How does a small helical protein grip a surface where aromatic rings and a proline lie among charged side chains and exposed backbone? It has to cover the greasy parts without crowding them, while leaving polar groups with partners. That is the problem posed by this site on a B-like cyclin from Pentapetalae, and the binder here is a 94-residue minibinder. All structures are computer models, and all effects on binding are predicted from them rather than measured.

Target sequence: MGVLNFEIGTTNIAFLFLEDLWIQFKKVAKVGELISIETCMEIMDLLYEKDEMSFLFRSPHSLSASILVASYVMAVPKQKWGFPVLAWVNFVTSHKEQDILKMAIEILKHVLEPS

Starting binder: SRDEELLELFEKVLARLKAVAPGGSAKELRKAVKEVADEIDEFSKGDESFKKALSLYRDGIETDEDVEDIFEDFMNFLESFIKTLKKRIKRRRQ

Predicted complex (target, then binder):
């Protein structure tokens, strides 16, 4: 007897956490208005396109936090970097700042590379 | 515990900020943010993450013409920490 086993993939989990973090971020920082969920989703889609980035989806909570940080860096002008996004992400998610920063840098390199 | 001490401090200083917000002048808002940031820094000696985070608000409130926006952001930042601390404490007691 086969049961349709619809596996909720790591992408679905990562998106749910990303959406939750994005909603929280819009409540705690005025500059959150500059970050659209669509931009966050585009970054996630780009990461799925490359096999070499697939390992990130084994850690969906930290991936979601790192995509939000990457989106902040991309969308918020440097003159308006007055929100402590790494400290906030660290406190609310319990992921270490250095781990999130390292992953966000890798995301930015991938997203910003010409191809 | 450390989380309970932080929660007590953050609730105290958030209440103080909320009391200044209605009708507070830019000067009063700047003073309140700096005093609260100093109080948190003193309590959290040696925590570089807090120190860096608080310096962004301390510096922003001084140099930014959008004082009210930065003040509101600071209150919301502290409130998000309060909510997180309450969840941590509740989990620990189960």
């Amino acid at each position: 007897m086969g049961v349709l086993n619809f596996e909720i993939g790591t992408t679905n989990i990562a998106f749910l956490f990303l959406e939750d973090l994005w909603i929280q971020f819009k409540k705690v920082a005025k500059v959150g208005e500059l970050i659209s969920i669509e931009t966050c989703m585009e970054i996630m889609d780009l990461l799925y396109e490359k096999d070499e980035m697939s390992f990130l989806f084994r850690s969906p909570h930290s991936l979601s936090a790192s995509i939000l940080v990457a989106s902040y860096v991309m969308a918020v002008p440097k003159q308006k970097w007055g929100f402590p996004v790494l400290a906030w992400v660290n406190f609310v998610t319990s992921h270490k700042e250095q781990d999130i920063l390292k992953m966000a840098i890798e995301i930015l390199k991938h997203v910003l590379e010409p191809s | 515990s450390r989380d309970e001490e932080l929660l007590e401090l953050f609730e105290k200083v958030l209440a103080r900020l909320k009391a200044v917000a209605p009708g507070g002048s830019a000067k009063e808002l700047r003073k309140a943010v700096k005093e609260v940031a100093d109080e948190i820094d003193e309590f959290s000696k040696g925590d570089e993450s807090f120190k860096k985070a608080l310096s962004l608000y301390r510096d922003g409130i001084e140099t930014d013409e959008d004082v009210e926006d930065i003040f509101e952001d600071f209150m919301n930042f502290l409130e998000s920490f309060i909510k997180t601390l309450k969840k941590r404490i509740k989990r620990r007691r189960q």

The binder's third helix lies against target G82 and P84, while its fourth runs past target K30, W88 and F91. Target residues are always marked as such; all others belong to the binder. Each variant is built on the running best, initially the starting design.

## Variant 1: L56G and R88L

L56 rests on target G82 and P84, while R88 touches target F91 and hydrogen-bonds to its backbone. Is L56G with R88L a help, a hindrance, or neither?

A large hindrance, by prediction. The model finds no reliable placement for the binder, so contacts cannot explain the loss, though glycine tends to weaken helices and leucine's side chain cannot hydrogen-bond.

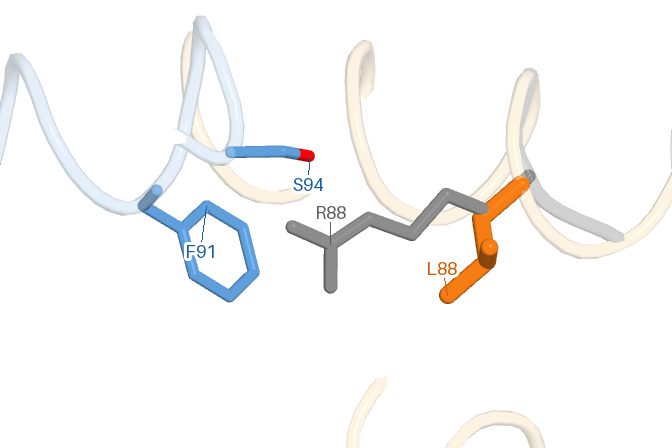
R88L near target F91 and S94, laid onto the earlier design's pose, with the old side chain gray, the new one orange and target residues blue. Dashes in these pictures mark polar contacts in a single prediction; the discussion ignores those that don't recur across predictions.

## Variant 2: Y57V and R88V

Y57 leans on target P84, and R88 holds the backbone of target F91. Does Y57V with R88V enhance binding?

No, it sharply reduces predicted binding, and the binder's position becomes uncertain. Valine is short and favors helices only weakly, which could hurt at either position.

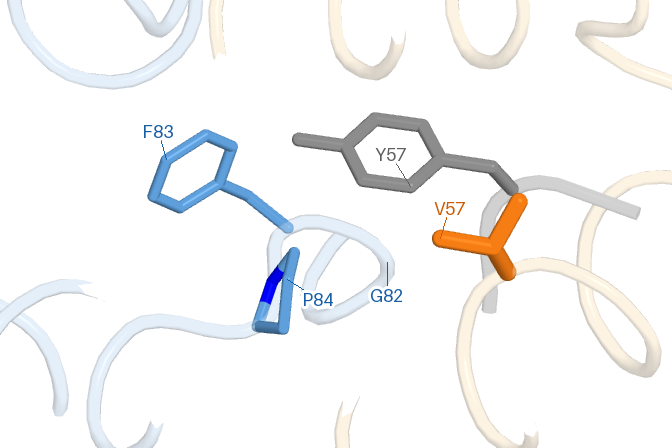
Y57V beside target G82, F83 and P84.

## Variant 3: D69Q and S80N

In the fourth helix, D69 touches target K30 and S80 hydrogen-bonds to target W88. Should D69Q and S80N go forward?

No; together they are predicted to undermine binding badly. Both contacts survive, and N80 also reaches target V28, but F77 leaves target P84 and F81 leaves target W88. Disturbed packing or the lost charge beside the lysine may outweigh contacts gained elsewhere.

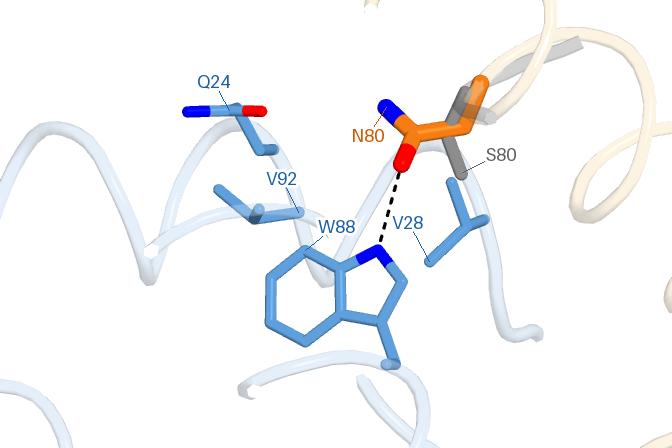
S80N among target Q24, V28, W88 and V92.

## Variant 4: L56K and L85F

L56 covers target G82 and P84, and L85 meets target F91. Which binds more tightly, the L56K and L85F variant or the running best?

The running best, by a wide computed margin. The variant yields no trustworthy complex. A charge on a nonpolar patch or an oversized ring could be responsible.

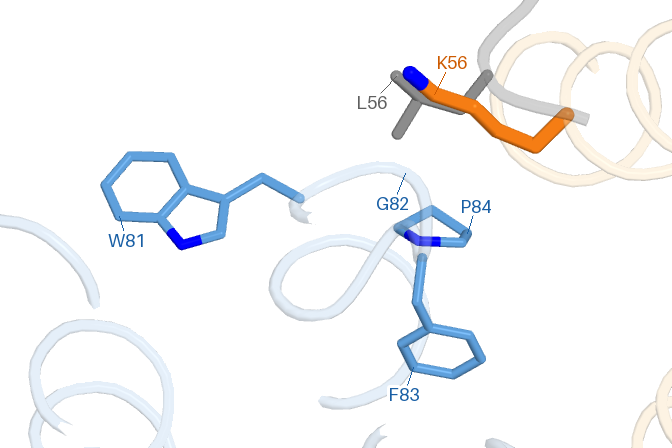
L56K beside target W81, G82, F83 and P84.

## Variant 5: G60S

G60, in the third helix, has no consistent target contact. Would you agree that G60S makes a better binder?

The prediction disagrees: it binds worse. Serine only grazes target G82, perhaps putting a hydroxyl where there is little room and no partner.

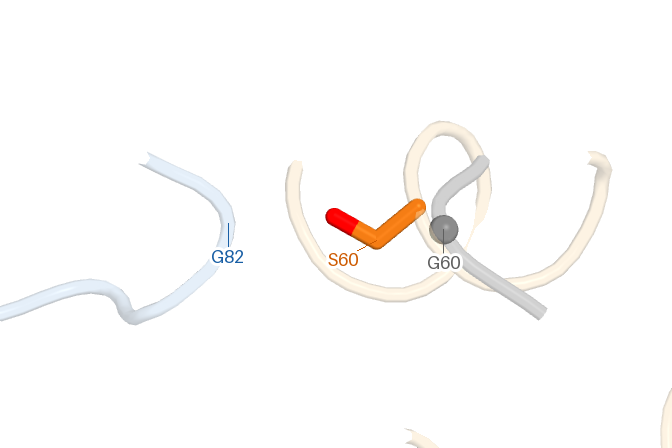
G60S next to target G82.

## Variant 6: V36A and Y57F

V36, in the second helix, makes no lasting target contact, while Y57 touches target P84. If V36A and Y57F were the only differences, would binding remain the same?

No, it is predicted to increase, and this becomes the running best. F57 nestles against target W81, F83 and P84. I70 now meets target W81 too, and D73 hydrogen-bonds to it. Removing tyrosine's hydroxyl plausibly lets the rings settle together, although A36, still out of contact, could contribute indirectly.

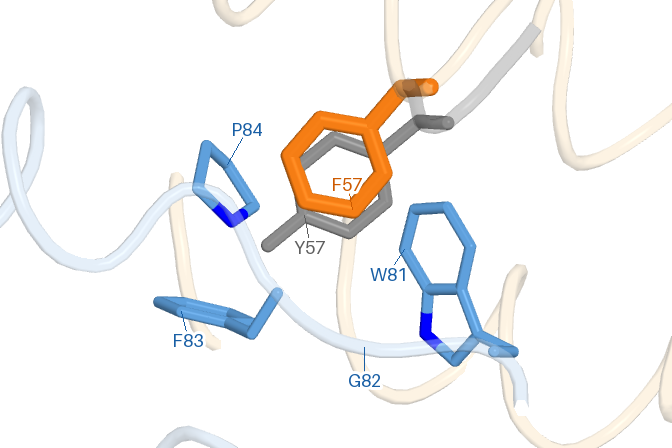
Y57F with target W81, G82, F83 and P84.

## Variant 7: S80D and R88K

S80 hydrogen-bonds to target W88, and R88 to the backbone of target F91. What is your verdict on S80D with R88K: help, hindrance, or neither?

A severe hindrance to modelled binding. D80 keeps its hydrogen bond and touches target V28, but K88 disengages, and the contacts around target W81 go. Lysine may poorly replace arginine's hydrogen-bonding head, or aspartate may be costly to bury.

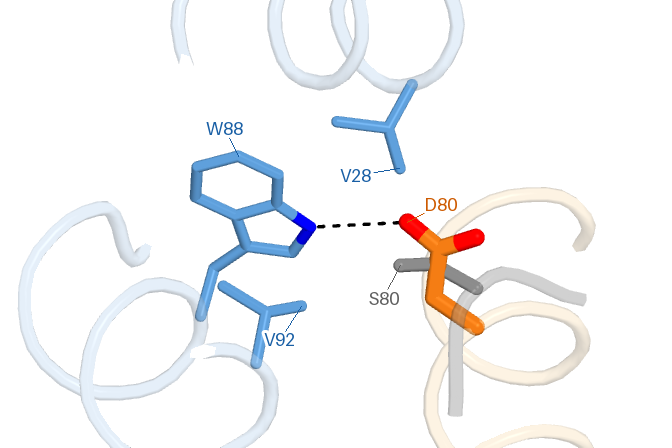
S80D among target V28, W88 and V92.

## Variant 8: G60S

In the running best, G60 now brushes target W81. Does G60S enhance binding in this setting?

No, predicted binding falls again. S60 skims target G82, while F57, I70 and D73 all lose target W81. The two results suggest that glycine leaves useful room for this target loop.

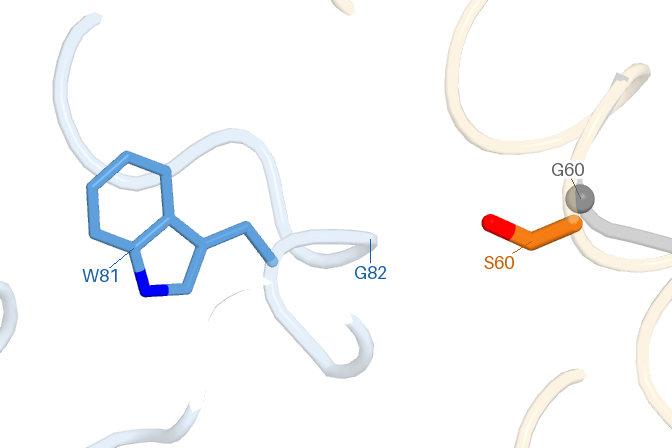
G60S beside target W81 and G82.

## Variant 9: F81W

The binder's F81 lies against target W88 and F91. Should F81W be included in affinity maturation?

No; it is expected to weaken binding greatly. The new tryptophan retains only target F91, and farther along the interface the hold on target W81 disappears. The larger ring may push the helix out of position.

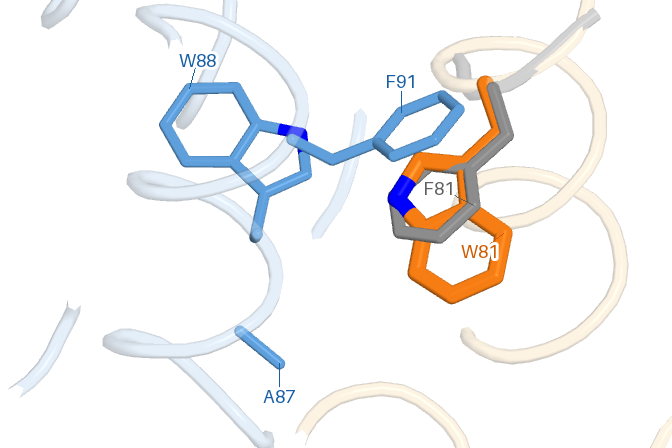
F81W near target A87, W88 and F91.

## Variant 10: F57I

F57 contacts target W81, F83 and P84. Between F57I and the running best, which binds more tightly?

The running best is predicted to be far tighter. I57 scarcely reaches target P84, and I70 and D73 let go of target W81. Being hydrophobic is apparently insufficient here: a flat ring seems to fit where a branched chain does not.

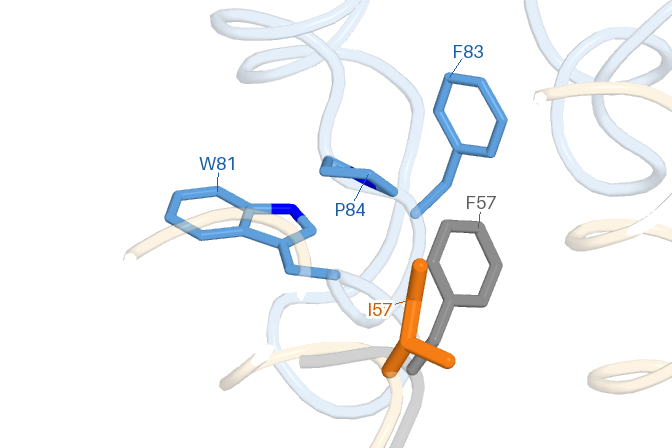
F57I with target W81, F83 and P84.

## Variant 11: L56F and N76Q

L56 sits on target P84, and N76 on target V28. Suppose someone claims that L56F with N76Q binds better: do you agree?

You would do well to disagree, as computed binding is much worse. No dependable arrangement emerges to show why. Both side chains grow, so crowding at either is possible.

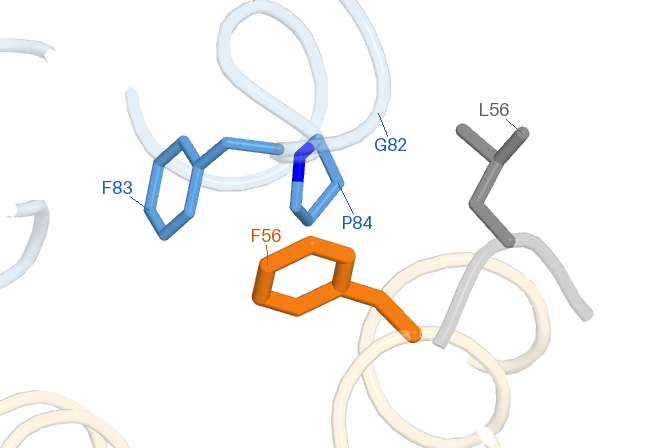
L56F beside target G82, F83 and P84.

## Variant 12: I70A

I70, in the fourth helix, presses against target W81. With I70A as the only difference, would binding stay the same?

No, it is predicted to decrease. A70 falls out of contact, and F57 and D73 also lose target W81. Isoleucine's bulk probably helps hold that tryptophan where its other partners can reach it.

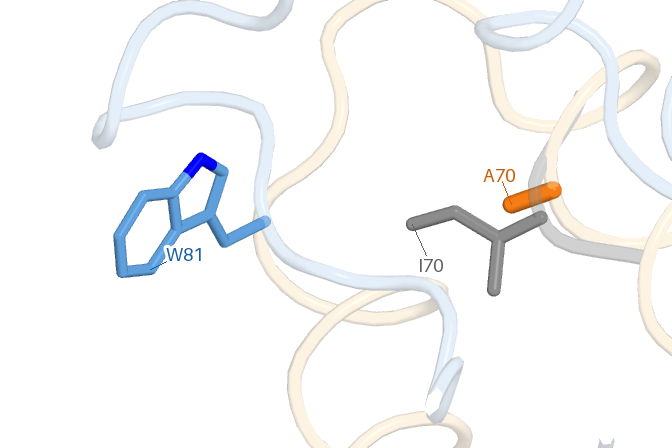
I70A next to target W81.

## Variant 13: A53F and F57V

A53 touches target P84, while F57 spans target W81, F83 and P84. Would A53F with F57V help, hinder, or do neither?

The pair greatly hinders predicted binding. F53 adds target A87 and D69 forms a salt bridge with target K30, but V57 only brushes target W81, and S49 loses its hydrogen bond to target E97. A ring one turn away seems no substitute for F57.

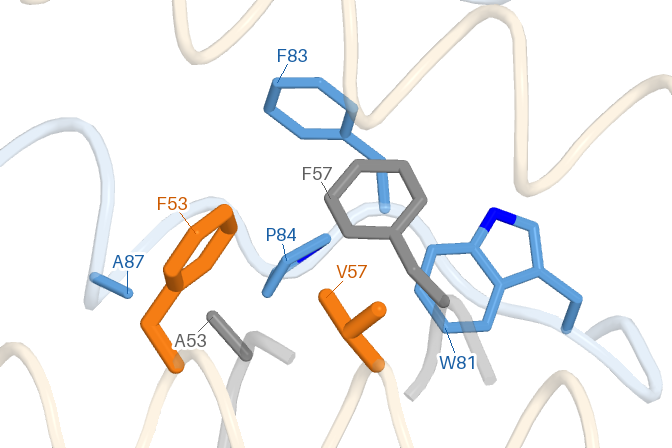
A53F and F57V with target W81, F83, P84 and A87.

## Variant 14: L85V

L85 rests against target F91. Does L85V strengthen binding?

No, modelled binding drops steeply. V85 loses touch with the target, and the contacts around target W81 vanish, even as F77 picks up target F91. Valine probably lacks the necessary reach and suits the helix less well.

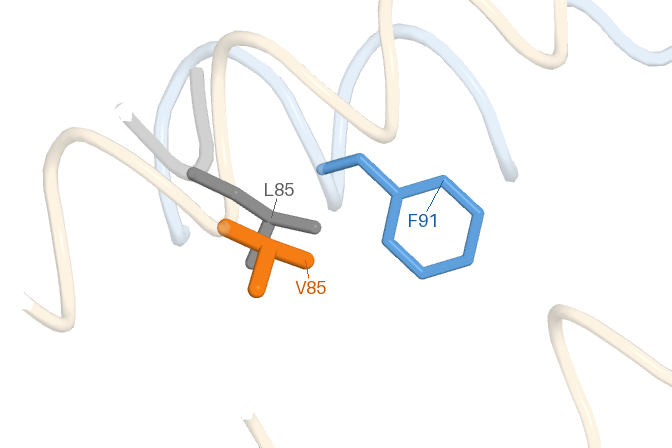
L85V beside target F91.

## Variant 15: F81L

The binder's F81 touches target W88 and F91. Should F81L go forward?

Yes; it is predicted to boost binding and joins the running best. L81 keeps target F91 but gives up target W88, so contacts alone do not explain the gain. Given the tryptophan result, a smaller, more adaptable side chain may sit more comfortably here.

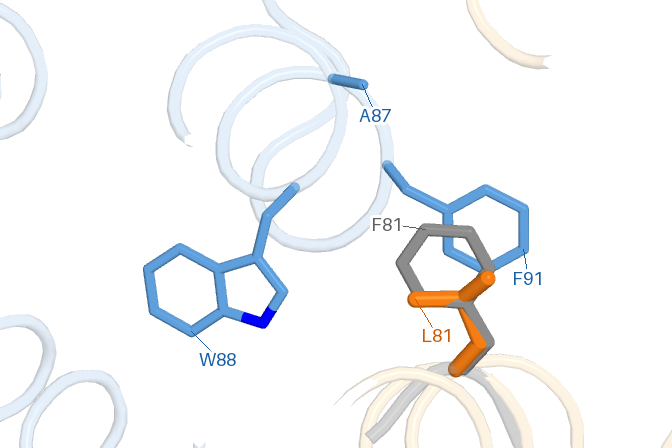
F81L near target A87, W88 and F91.

## Variant 16: F50L and K52R

In the third helix, F50 meets target F91 and K52 forms a salt bridge with target E97. Which binds more tightly, the F50L and K52R variant or the running best?

The variant, according to the prediction, so both mutations stay. L50 has no persistent target contact, R52 preserves the salt bridge, and S49 settles against target A87 and E97. Less bulk may allow a closer approach, or arginine may pair better with glutamate; neither mutation is tested alone.

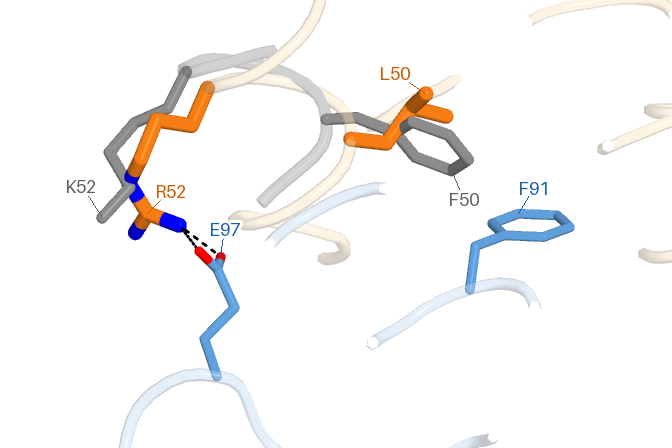
K52R and F50L with target F91 and E97.

## What the target wants

The overall best is variant 16, which carries V36A, F50L, K52R, Y57F and F81L. Its interface is modelled with confidence, and it is predicted to bind far better than the start.

Final binder: SRDEELLELFEKVLARLKAVAPGGSAKELRKAVKEAADEIDEFSKGDESLKRALSLFRDGIETDEDVEDIFEDFMNFLESLIKTLKKRIKRRRQ

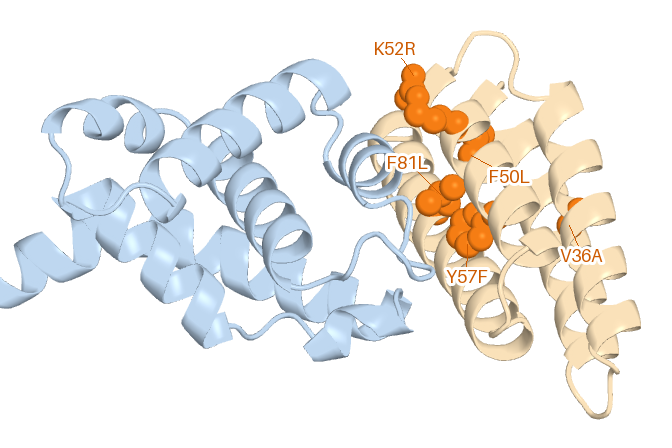
The whole final complex, with the target pale blue, the binder pale orange and side chains that differ from the start as orange spheres.

The predictions favor a binder that surrounds target W81 with a plain aromatic ring at 57, a substantial aliphatic side chain at 70 and a hydrogen-bond acceptor at 73, while glycine at 60 leaves space. Against target F91 they favor leucine at both 81 and 85. Polar contacts complete the modelled interface: S49 and R52 with target E97, S80 with target W88, and R88 with the backbone of target F91.

The predictions argue against isoleucine at 57, serine at 60, alanine at 70, tryptophan at binder position 81 and valine at 85. They also favor keeping L56, S80 and R88, though less certainly, because those residues change only alongside other mutations.